Q: The target is a DUF1292 domain-containing protein from the Terrabacteria group, possibly a single domain of it, and the binder is an antibody Fv.

Target: MKKEYDVVVLEDGLEYAVIDEITKNGNTYVYLVNVQDEEDFCIRKVVENDTEKFLVGLSSNEEFDEALLYFVNKNNYNLA

Starting design: VH: EVQLVESGGGLVQPGGSLRLSCAASGFKSKYYYIHWVRQAPGKGLEWVAEFLPRLDIPYYADSVKGRFTISADTSKNTAYLQMNSLRAEDTAVYYCARQLLPGRIGGLYIRLDYWGQGTLVTVSS VL: DIQMTQSPSSLSASVGDRVTITCRASQSIDDKLAWYQQKPGKAPKLLIYSADYLESGVPSRFSGSRSGTDFTLTISSLQPEDFATYYCQQHDGLPWTFGQGTKVEIK

Modelled complex:
Amino acid sequence: MKKEYDVVVLEDGLEYAVIDEITKNGNTYVYLVNVQDEEDFCIRKVVENDTEKFLVGLSSNEEFDEALLYFVNKNNYNLA
Amino acid sequence: EVQLVESGGGLVQPGGSLRLSCAASGFKSKYYYIHWVRQAPGKGLEWVAEFLPRLDIPYYADSVKGRFTISADTSKNTAYLQMNSLRAEDTAVYYCARQLLPGRIGGLYIRLDYWGQGTLVTVSS
Amino acid sequence: DIQMTQSPSSLSASVGDRVTITCRASQSIDDKLAWYQQKPGKAPKLLIYSADYLESGVPSRFSGSRSGTDFTLTISSLQPEDFATYYCQQHDGLPWTFGQGTKVEIK
């Protein structure tokens, strides 16, 4: 990868680059891509408590579609 | 093996209609943009349309807007280009191509990495 | 629309020559440019993305570079199989646009 990205390790033991982050309607989402497989992507939600930050899976296909739309609009939309 | 196969091209009269298919294999097209790019005989490449099946989001070049409709059947892993009100200037080889990763997220991953072999559409009286 | 102007429109070169093809964008597009190779009767094939990243499986004799709005595809040592037409393509804005192409003929 040409750009330097933060890297996280998910529950499968694999490393993922944090490609983008967006906060919308009180939820923070991260778009992740496996550093060894560009086709392996996922979206996670950031959850915080007083001491730690966690990446958790999304609760439904509807939440995934909503989050994906946030990222697509952020990076693609020519008409605001 | 990633593969895209176009079909449905042929000879049609001006004002006619034709539906092209783009059958995908080796990946789930639901999560990728599918693009249509055309090439008139002896000419360069022209982007026509894109579609993200997961979110049902199409975009069209101005030259085809209102006449062409892109869609998909994710159960068949196939995208479609419905072409109506065809004109002589629509004569071209039509390619479908895959955009790696949904969206222009991160910038680095936006590319048309696999293309079909094309299907010829001839609009002639 | 973002216009992409390629030069030259055609060239002839010998096997082993260094070949340079240029593409200029009508406005800033950052590094959001790809290069494609197309052989007669075939679909285009991706060579370079993000201005200077080499696609997997593409020979290392192909390289890309950027200076402002000017982009360059270089073939360091032309091979017989490199006879083709080359297109640049921007993806900074819709509609996506291609350069008009550069035909490379091998003497």

Where is the site?

A: It spans a helical stretch of the target from F64 to N76, strand residues including Y31 and F41, and loops carrying K2, Y5, E38 and E39. Numbering runs sequentially along each chain, not by an antibody scheme. All structures and binding effects here are computed predictions, not experimental measurements.

Q: What does heavy-chain L52E+Y59G do?

A: In CDR-H2, L52 only grazes target V72, and Y59 grazes target N76. The pair is a large predicted loss, so the starting design remains the current lead. The variant cannot be placed reliably on the target. A charge beside a valine may be costly, as may replacing a ring with flexible glycine, but the two effects cannot be separated.

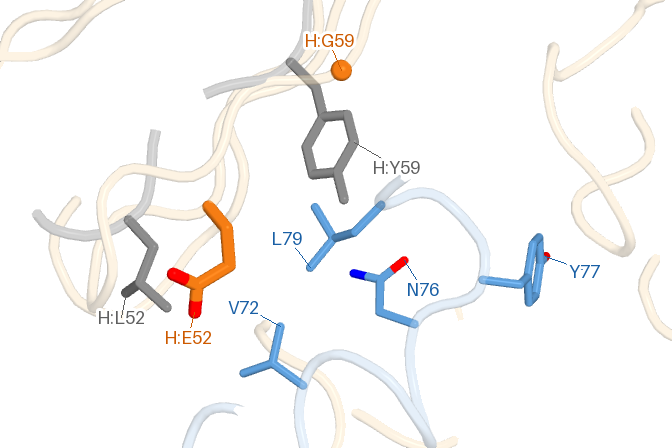
Heavy-chain L52E+Y59G, with old side chains in gray, new ones in orange, and target V72, N76, Y77 and L79 in blue. Here and below, any dashes link polar atoms that lie close in one sampled model; the discussion ignores those that don't recur across predictions.

Q: And heavy-chain E50D?

A: E50, also in CDR-H2, has only marginal contact with target N76. Shortening it is expected to hurt, and the mutation is dropped. No dependable pose emerges. The charge is unchanged, so reach or support for the loop may matter, though the contacts do not explain the result.

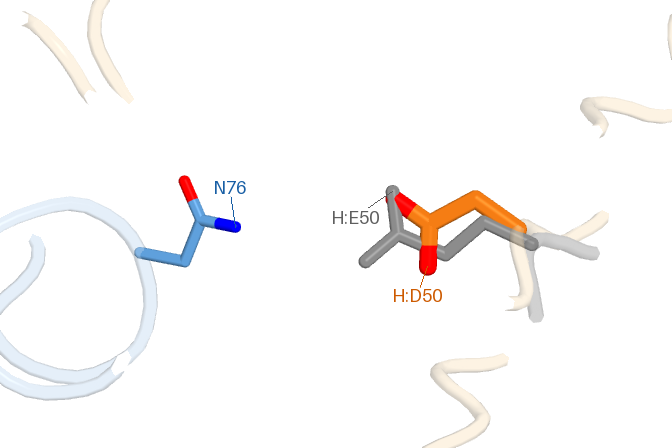
Heavy-chain E50D beside target N76.

Q: What about heavy-chain I105N?

A: I105 in CDR-H3 rests against target Y31 and F71. Asparagine is predicted to be harmful, so isoleucine stays. The new arrangement is uncertain, but a polar amide is probably a poor substitute for a branched hydrocarbon against these aromatic rings.

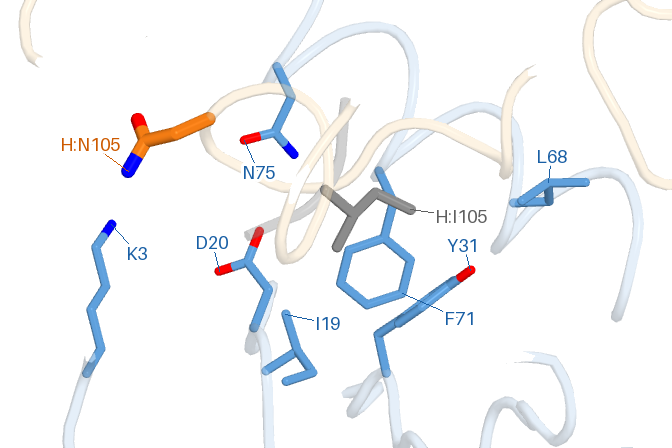
Heavy-chain I105N laid onto the earlier pose, near target I19, Y31, F71 and N75.

Q: How does heavy-chain L55I+I57M fare?

A: In CDR-H2, L55 lies against target D65, L68, L69 and V72, while I57 brushes target L69. The pair is predicted to be harmless but no improvement, and is not kept. I55 retains only target L68 and L69, M57 settles onto that same L69, and heavy-chain P102 picks up target V33. The packing gained may offset the packing lost.

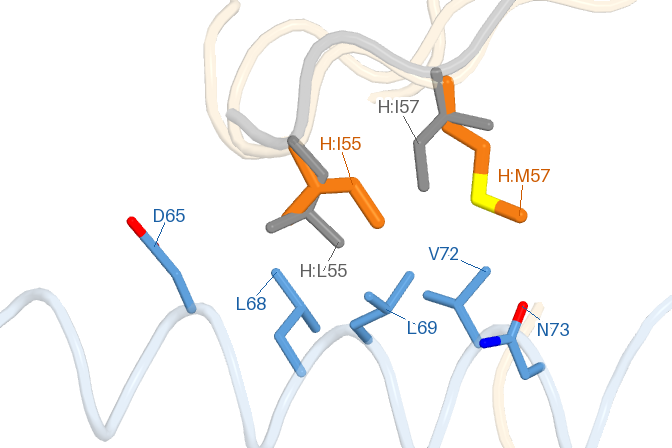
Heavy-chain L55I+I57M with target D65, L68, L69 and V72.

Q: What happens with heavy-chain R54Y+R98N?

A: R54 in CDR-H2 leans on target F64 and forms a salt bridge with target D65. R98 in CDR-H3 forms one with target E39. This design is a predicted gain and becomes the current lead.

Y54 covers target F64, D65 and L68 and hydrogen-bonds to that aspartate, while N98 has no lasting contact. Elsewhere in the heavy chain, L52 gains target V72 and P102 gains target E39, while L55, L100 and L101 lose target D65, E38 and F41, respectively. Tyrosine plausibly suits this patch, offering a ring to its hydrophobic residues and a hydroxyl to its acid, but neither mutation can be credited alone.

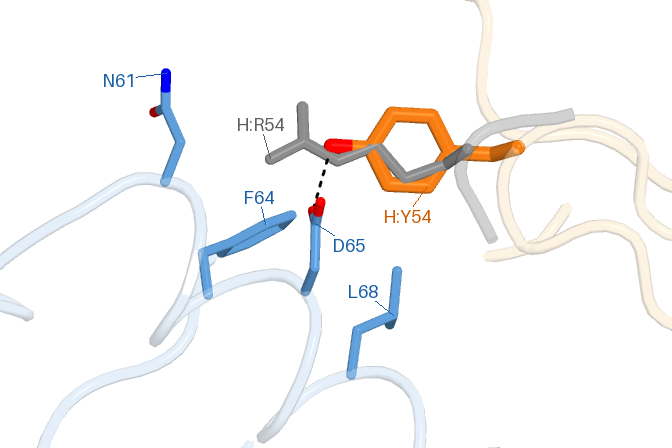
Heavy-chain R54Y with target N61, F64, D65 and L68.

Q: What does heavy-chain L108D do?

A: In the current lead, this CDR-H3 leucine nestles against target Y5 and I19. Aspartate is expected to hurt badly and is not carried forward. No convincing pose is found, perhaps because a carboxylate would have to shed water to occupy a hydrophobic patch.

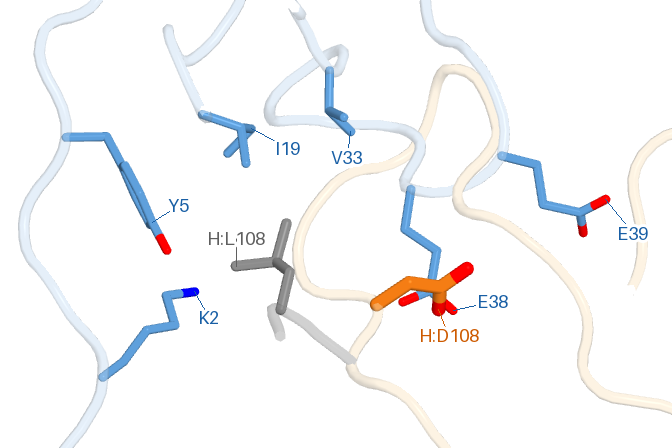
Heavy-chain L108D laid onto the earlier pose, near target Y5, I19, V33 and E38.

Q: And heavy-chain Y33L?

A: Y33 in CDR-H1 only skims target V72 and N76. The mutation is a predicted loss, leaving the current lead in place. The variant's position is unresolved, and such light contacts explain little. The ring may help brace the neighboring loops.

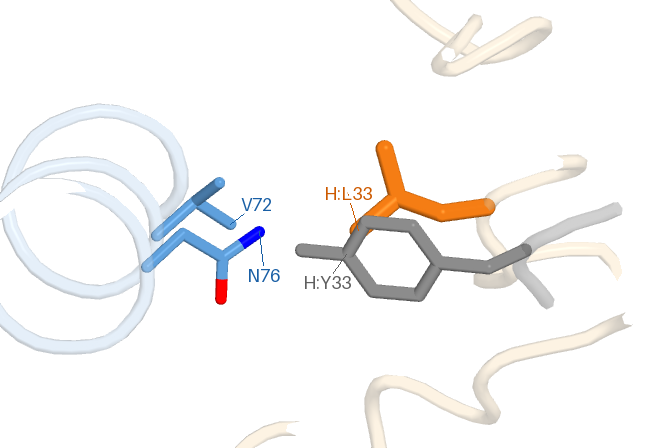
Heavy-chain Y33L beside target V72 and N76.

Q: What about heavy-chain R104G+L108D?

A: In CDR-H3, R104 now rests on target Y77, and L108 on target Y5 and I19. Together the mutations are predicted to be very harmful, and both are discarded. There is no trustworthy pose to inspect. L108D alone already brings a large predicted loss, so this design says little about R104G.

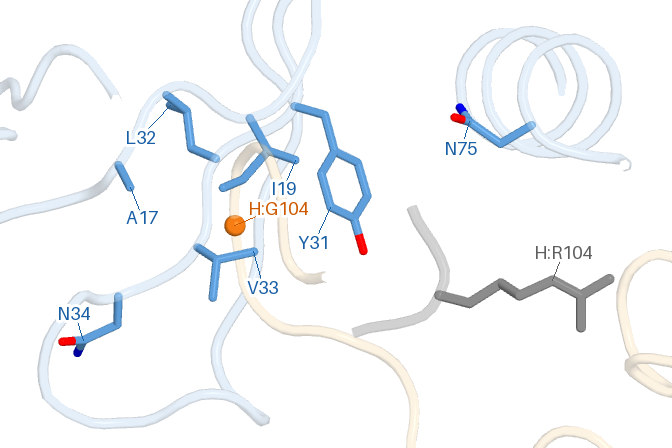
Heavy-chain R104G laid onto the earlier pose, near target I19, Y31, V33 and N75.

Q: How does light-chain D92G+G93N turn out?

A: Both CDR-L3 residues sit just within reach of target Y77. The pair is expected to help and joins the current lead. G92 makes no consistent contact and N93 still only grazes that tyrosine, so the contacts do not account for the gain. Removing a negative charge near an acidic target, or moving the loop's flexible point, might contribute.

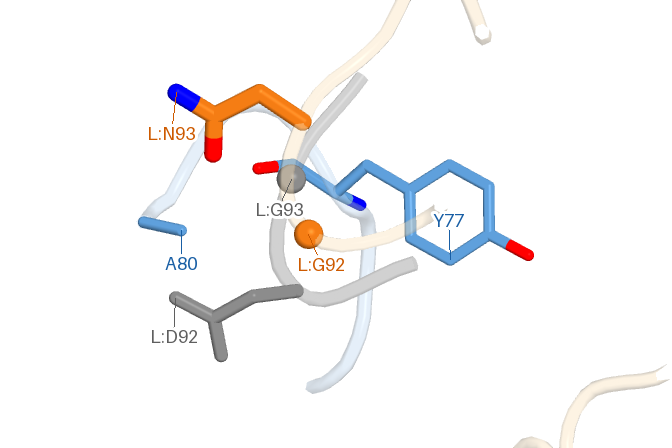
Light-chain D92G+G93N with target Y77 and A80.

Q: What comes of heavy-chain Y31W+Y59R?

A: Heavy-chain Y31 in CDR-H1 sits against target F41, F64 and L68, while Y59 in CDR-H2 brushes target N78. The predicted loss is large, and the current lead stands. The variant has no clear placement. Tryptophan may be too bulky for that hydrophobic cluster, but the arginine could also be responsible, since both designs that replace Y59 fare poorly.

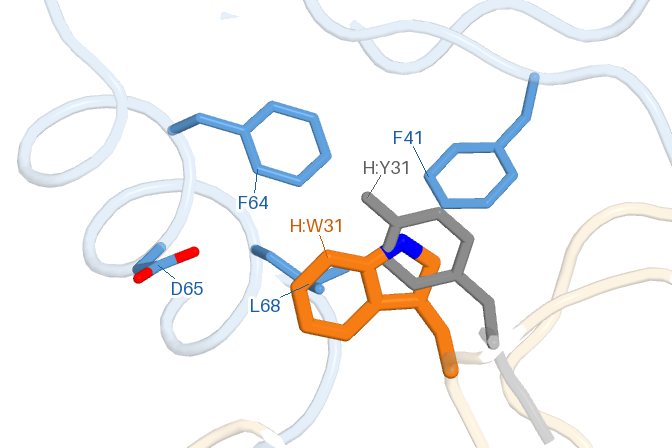
Heavy-chain Y31W with target F41, F64, D65 and L68.

Q: And heavy-chain L101A?

A: L101 in CDR-H3 presses against target L68. Trimming it to alanine is expected to hurt severely, so leucine is retained. The resulting pose is unreliable. A methyl group probably cannot fill the space against the target's helix, and may support the loop less well.

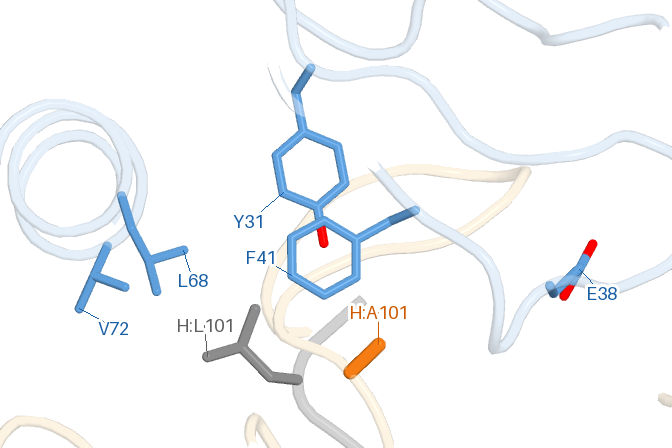
Heavy-chain L101A with target Y31, F41, L68 and V72.

Q: What does light-chain K32Y do?

A: K32 in CDR-L1 has no stable contact with the target. Tyrosine is predicted to be helpful, making this design the current lead. Y32 lies against target L79 and A80, and light-chain G92 gains a backbone-to-backbone hydrogen bond with target L79. As the only mutation, it earns the credit. The ring likely gives the target's nonpolar C-terminal side chains a surface to settle on, which a flexible, charged lysine does not.

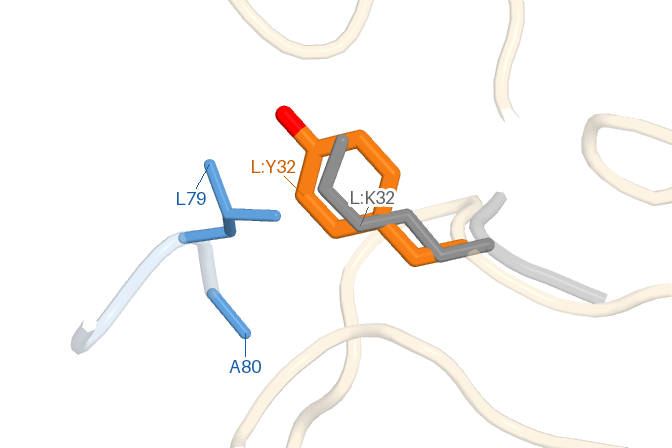
Light-chain K32Y beside target L79 and A80.

Q: What about heavy-chain G103L?

A: G103 in CDR-H3 makes no persistent contact with the target. Leucine here is a large predicted loss and is not kept. It reaches target I19, D20, Y31 and N75, but the pose shifts. Heavy-chain L101 trades target L68 for F41, and heavy-chain P102 loses both its backbone hydrogen bond to target Y31 and its packing against target E39. Heavy-chain R104 and I105 pick up target E38 and A17, respectively. Glycine's small size or backbone freedom seems to let the loop seat itself, and the new contacts apparently cannot repay the disruption.

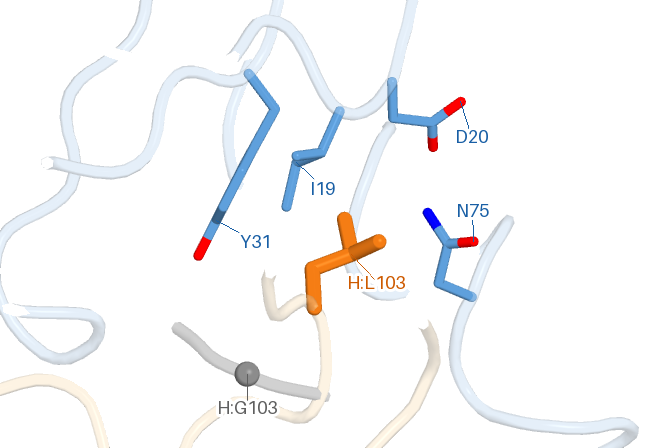
Heavy-chain G103L with target I19, D20, Y31 and N75.

Q: How does heavy-chain Y31F+G106V fare?

A: Heavy-chain Y31 contacts target F41, F64 and L68, and G106 in CDR-H3 makes a backbone hydrogen bond to target N75. The pair is predicted to be harmful, so the current lead is unchanged. F31 keeps the same partners, whereas V106 gives up the hydrogen bond and takes over target Y5 and I19. Heavy-chain L108 leaves those residues for target K2, and heavy-chain P102 loses its backbone bond to target Y31. This suggests that valine crowds the loop, although a cost from the missing hydroxyl cannot be excluded.

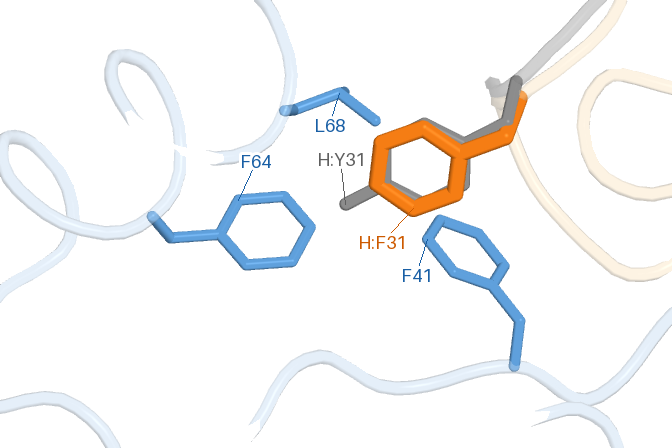
Heavy-chain Y31F with target F41, F64 and L68.

Q: And light-chain D31N+Y32D?

A: In CDR-L1, D31 lies against target K2 and forms a salt bridge with it, while Y32 supports target L79 and A80. These mutations are expected to hurt, and neither is kept. Neither new residue holds a steady contact. Light-chain S50 and Y53 lose their hydrogen bonds to target K2, and light-chain G92 loses its bond to target L79, though heavy-chain G106 gains a backbone bond to target K3. The likely cause is a looser modelled grip on both ends of the target.

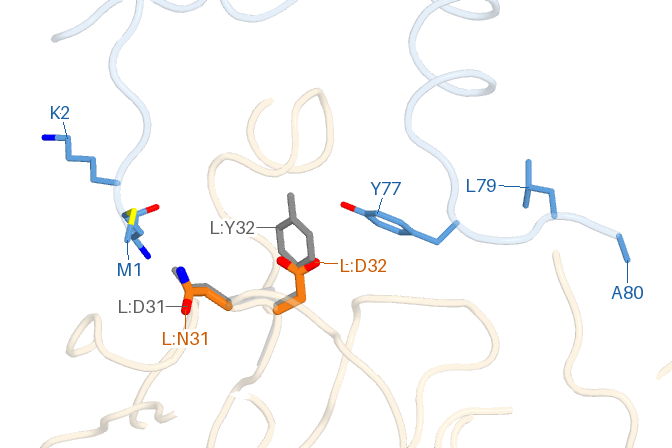
Light-chain D31N+Y32D with target M1, K2, L79 and A80.

Q: What happens with light-chain Y32F+A51P?

A: Y32 rests on target L79 and A80, and A51 in CDR-L2 lightly touches target K2. The prediction is essentially neutral, so the current lead stays. F32 keeps target L79 but not A80, and P51 remains at the fringe of target K2. The ring at position 32 appears to matter more than its hydroxyl.

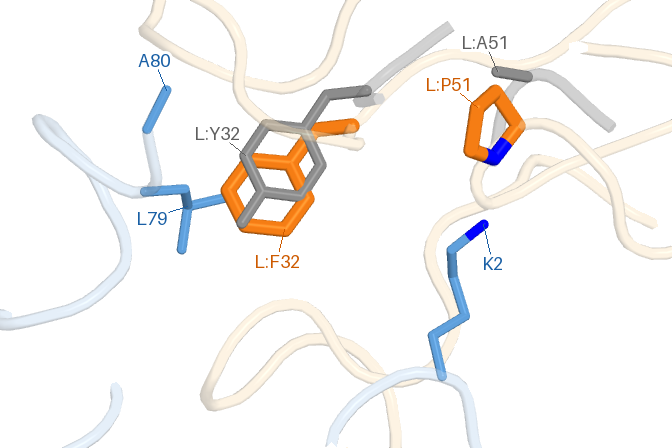
Light-chain Y32F+A51P with target K2, L79 and A80.

Q: Which design is best overall?

A: The one carrying heavy-chain R54Y+R98N and light-chain K32Y+D92G+G93N. It is a large predicted gain over the start, with moderate confidence in the modelled interface.

Final design: VH: EVQLVESGGGLVQPGGSLRLSCAASGFKSKYYYIHWVRQAPGKGLEWVAEFLPYLDIPYYADSVKGRFTISADTSKNTAYLQMNSLRAEDTAVYYCANQLLPGRIGGLYIRLDYWGQGTLVTVSS VL: DIQMTQSPSSLSASVGDRVTITCRASQSIDDYLAWYQQKPGKAPKLLIYSADYLESGVPSRFSGSRSGTDFTLTISSLQPEDFATYYCQQHGNLPWTFGQGTKVEIK

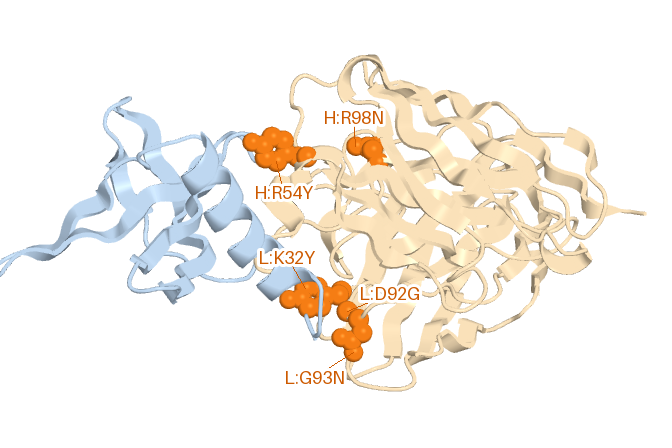
The final complex, with the target in pale blue, the binder in pale orange and side chains that differ from the start as orange spheres.

Q: What does this target want from a binder?

A: The predictions favor aromatic and aliphatic side chains along the target's F64, L68, L69 and V72, supplied by heavy-chain Y31, L52, Y54, L55 and L101, with the Y54 hydroxyl suited to target D65. They favor hydrophobic heavy-chain I105 against target Y31 and F71, and heavy-chain L108 against target Y5 and I19. Glycines at heavy-chain 103 and 106 appear to preserve the loop's backbone hydrogen bonds.

Around that core, the favored design pairs heavy-chain R111 with target E38 and acidic light-chain D31 and D52 with target K2, and places an aromatic ring at light-chain 32 against target L79.

The predictions argue against polar or charged residues at heavy-chain 105 and 108, a small side chain at 101, and added bulk at those glycines. They also counsel care with heavy-chain Y33 and E50, where replacement is expected to hurt even though both scarcely touch the target.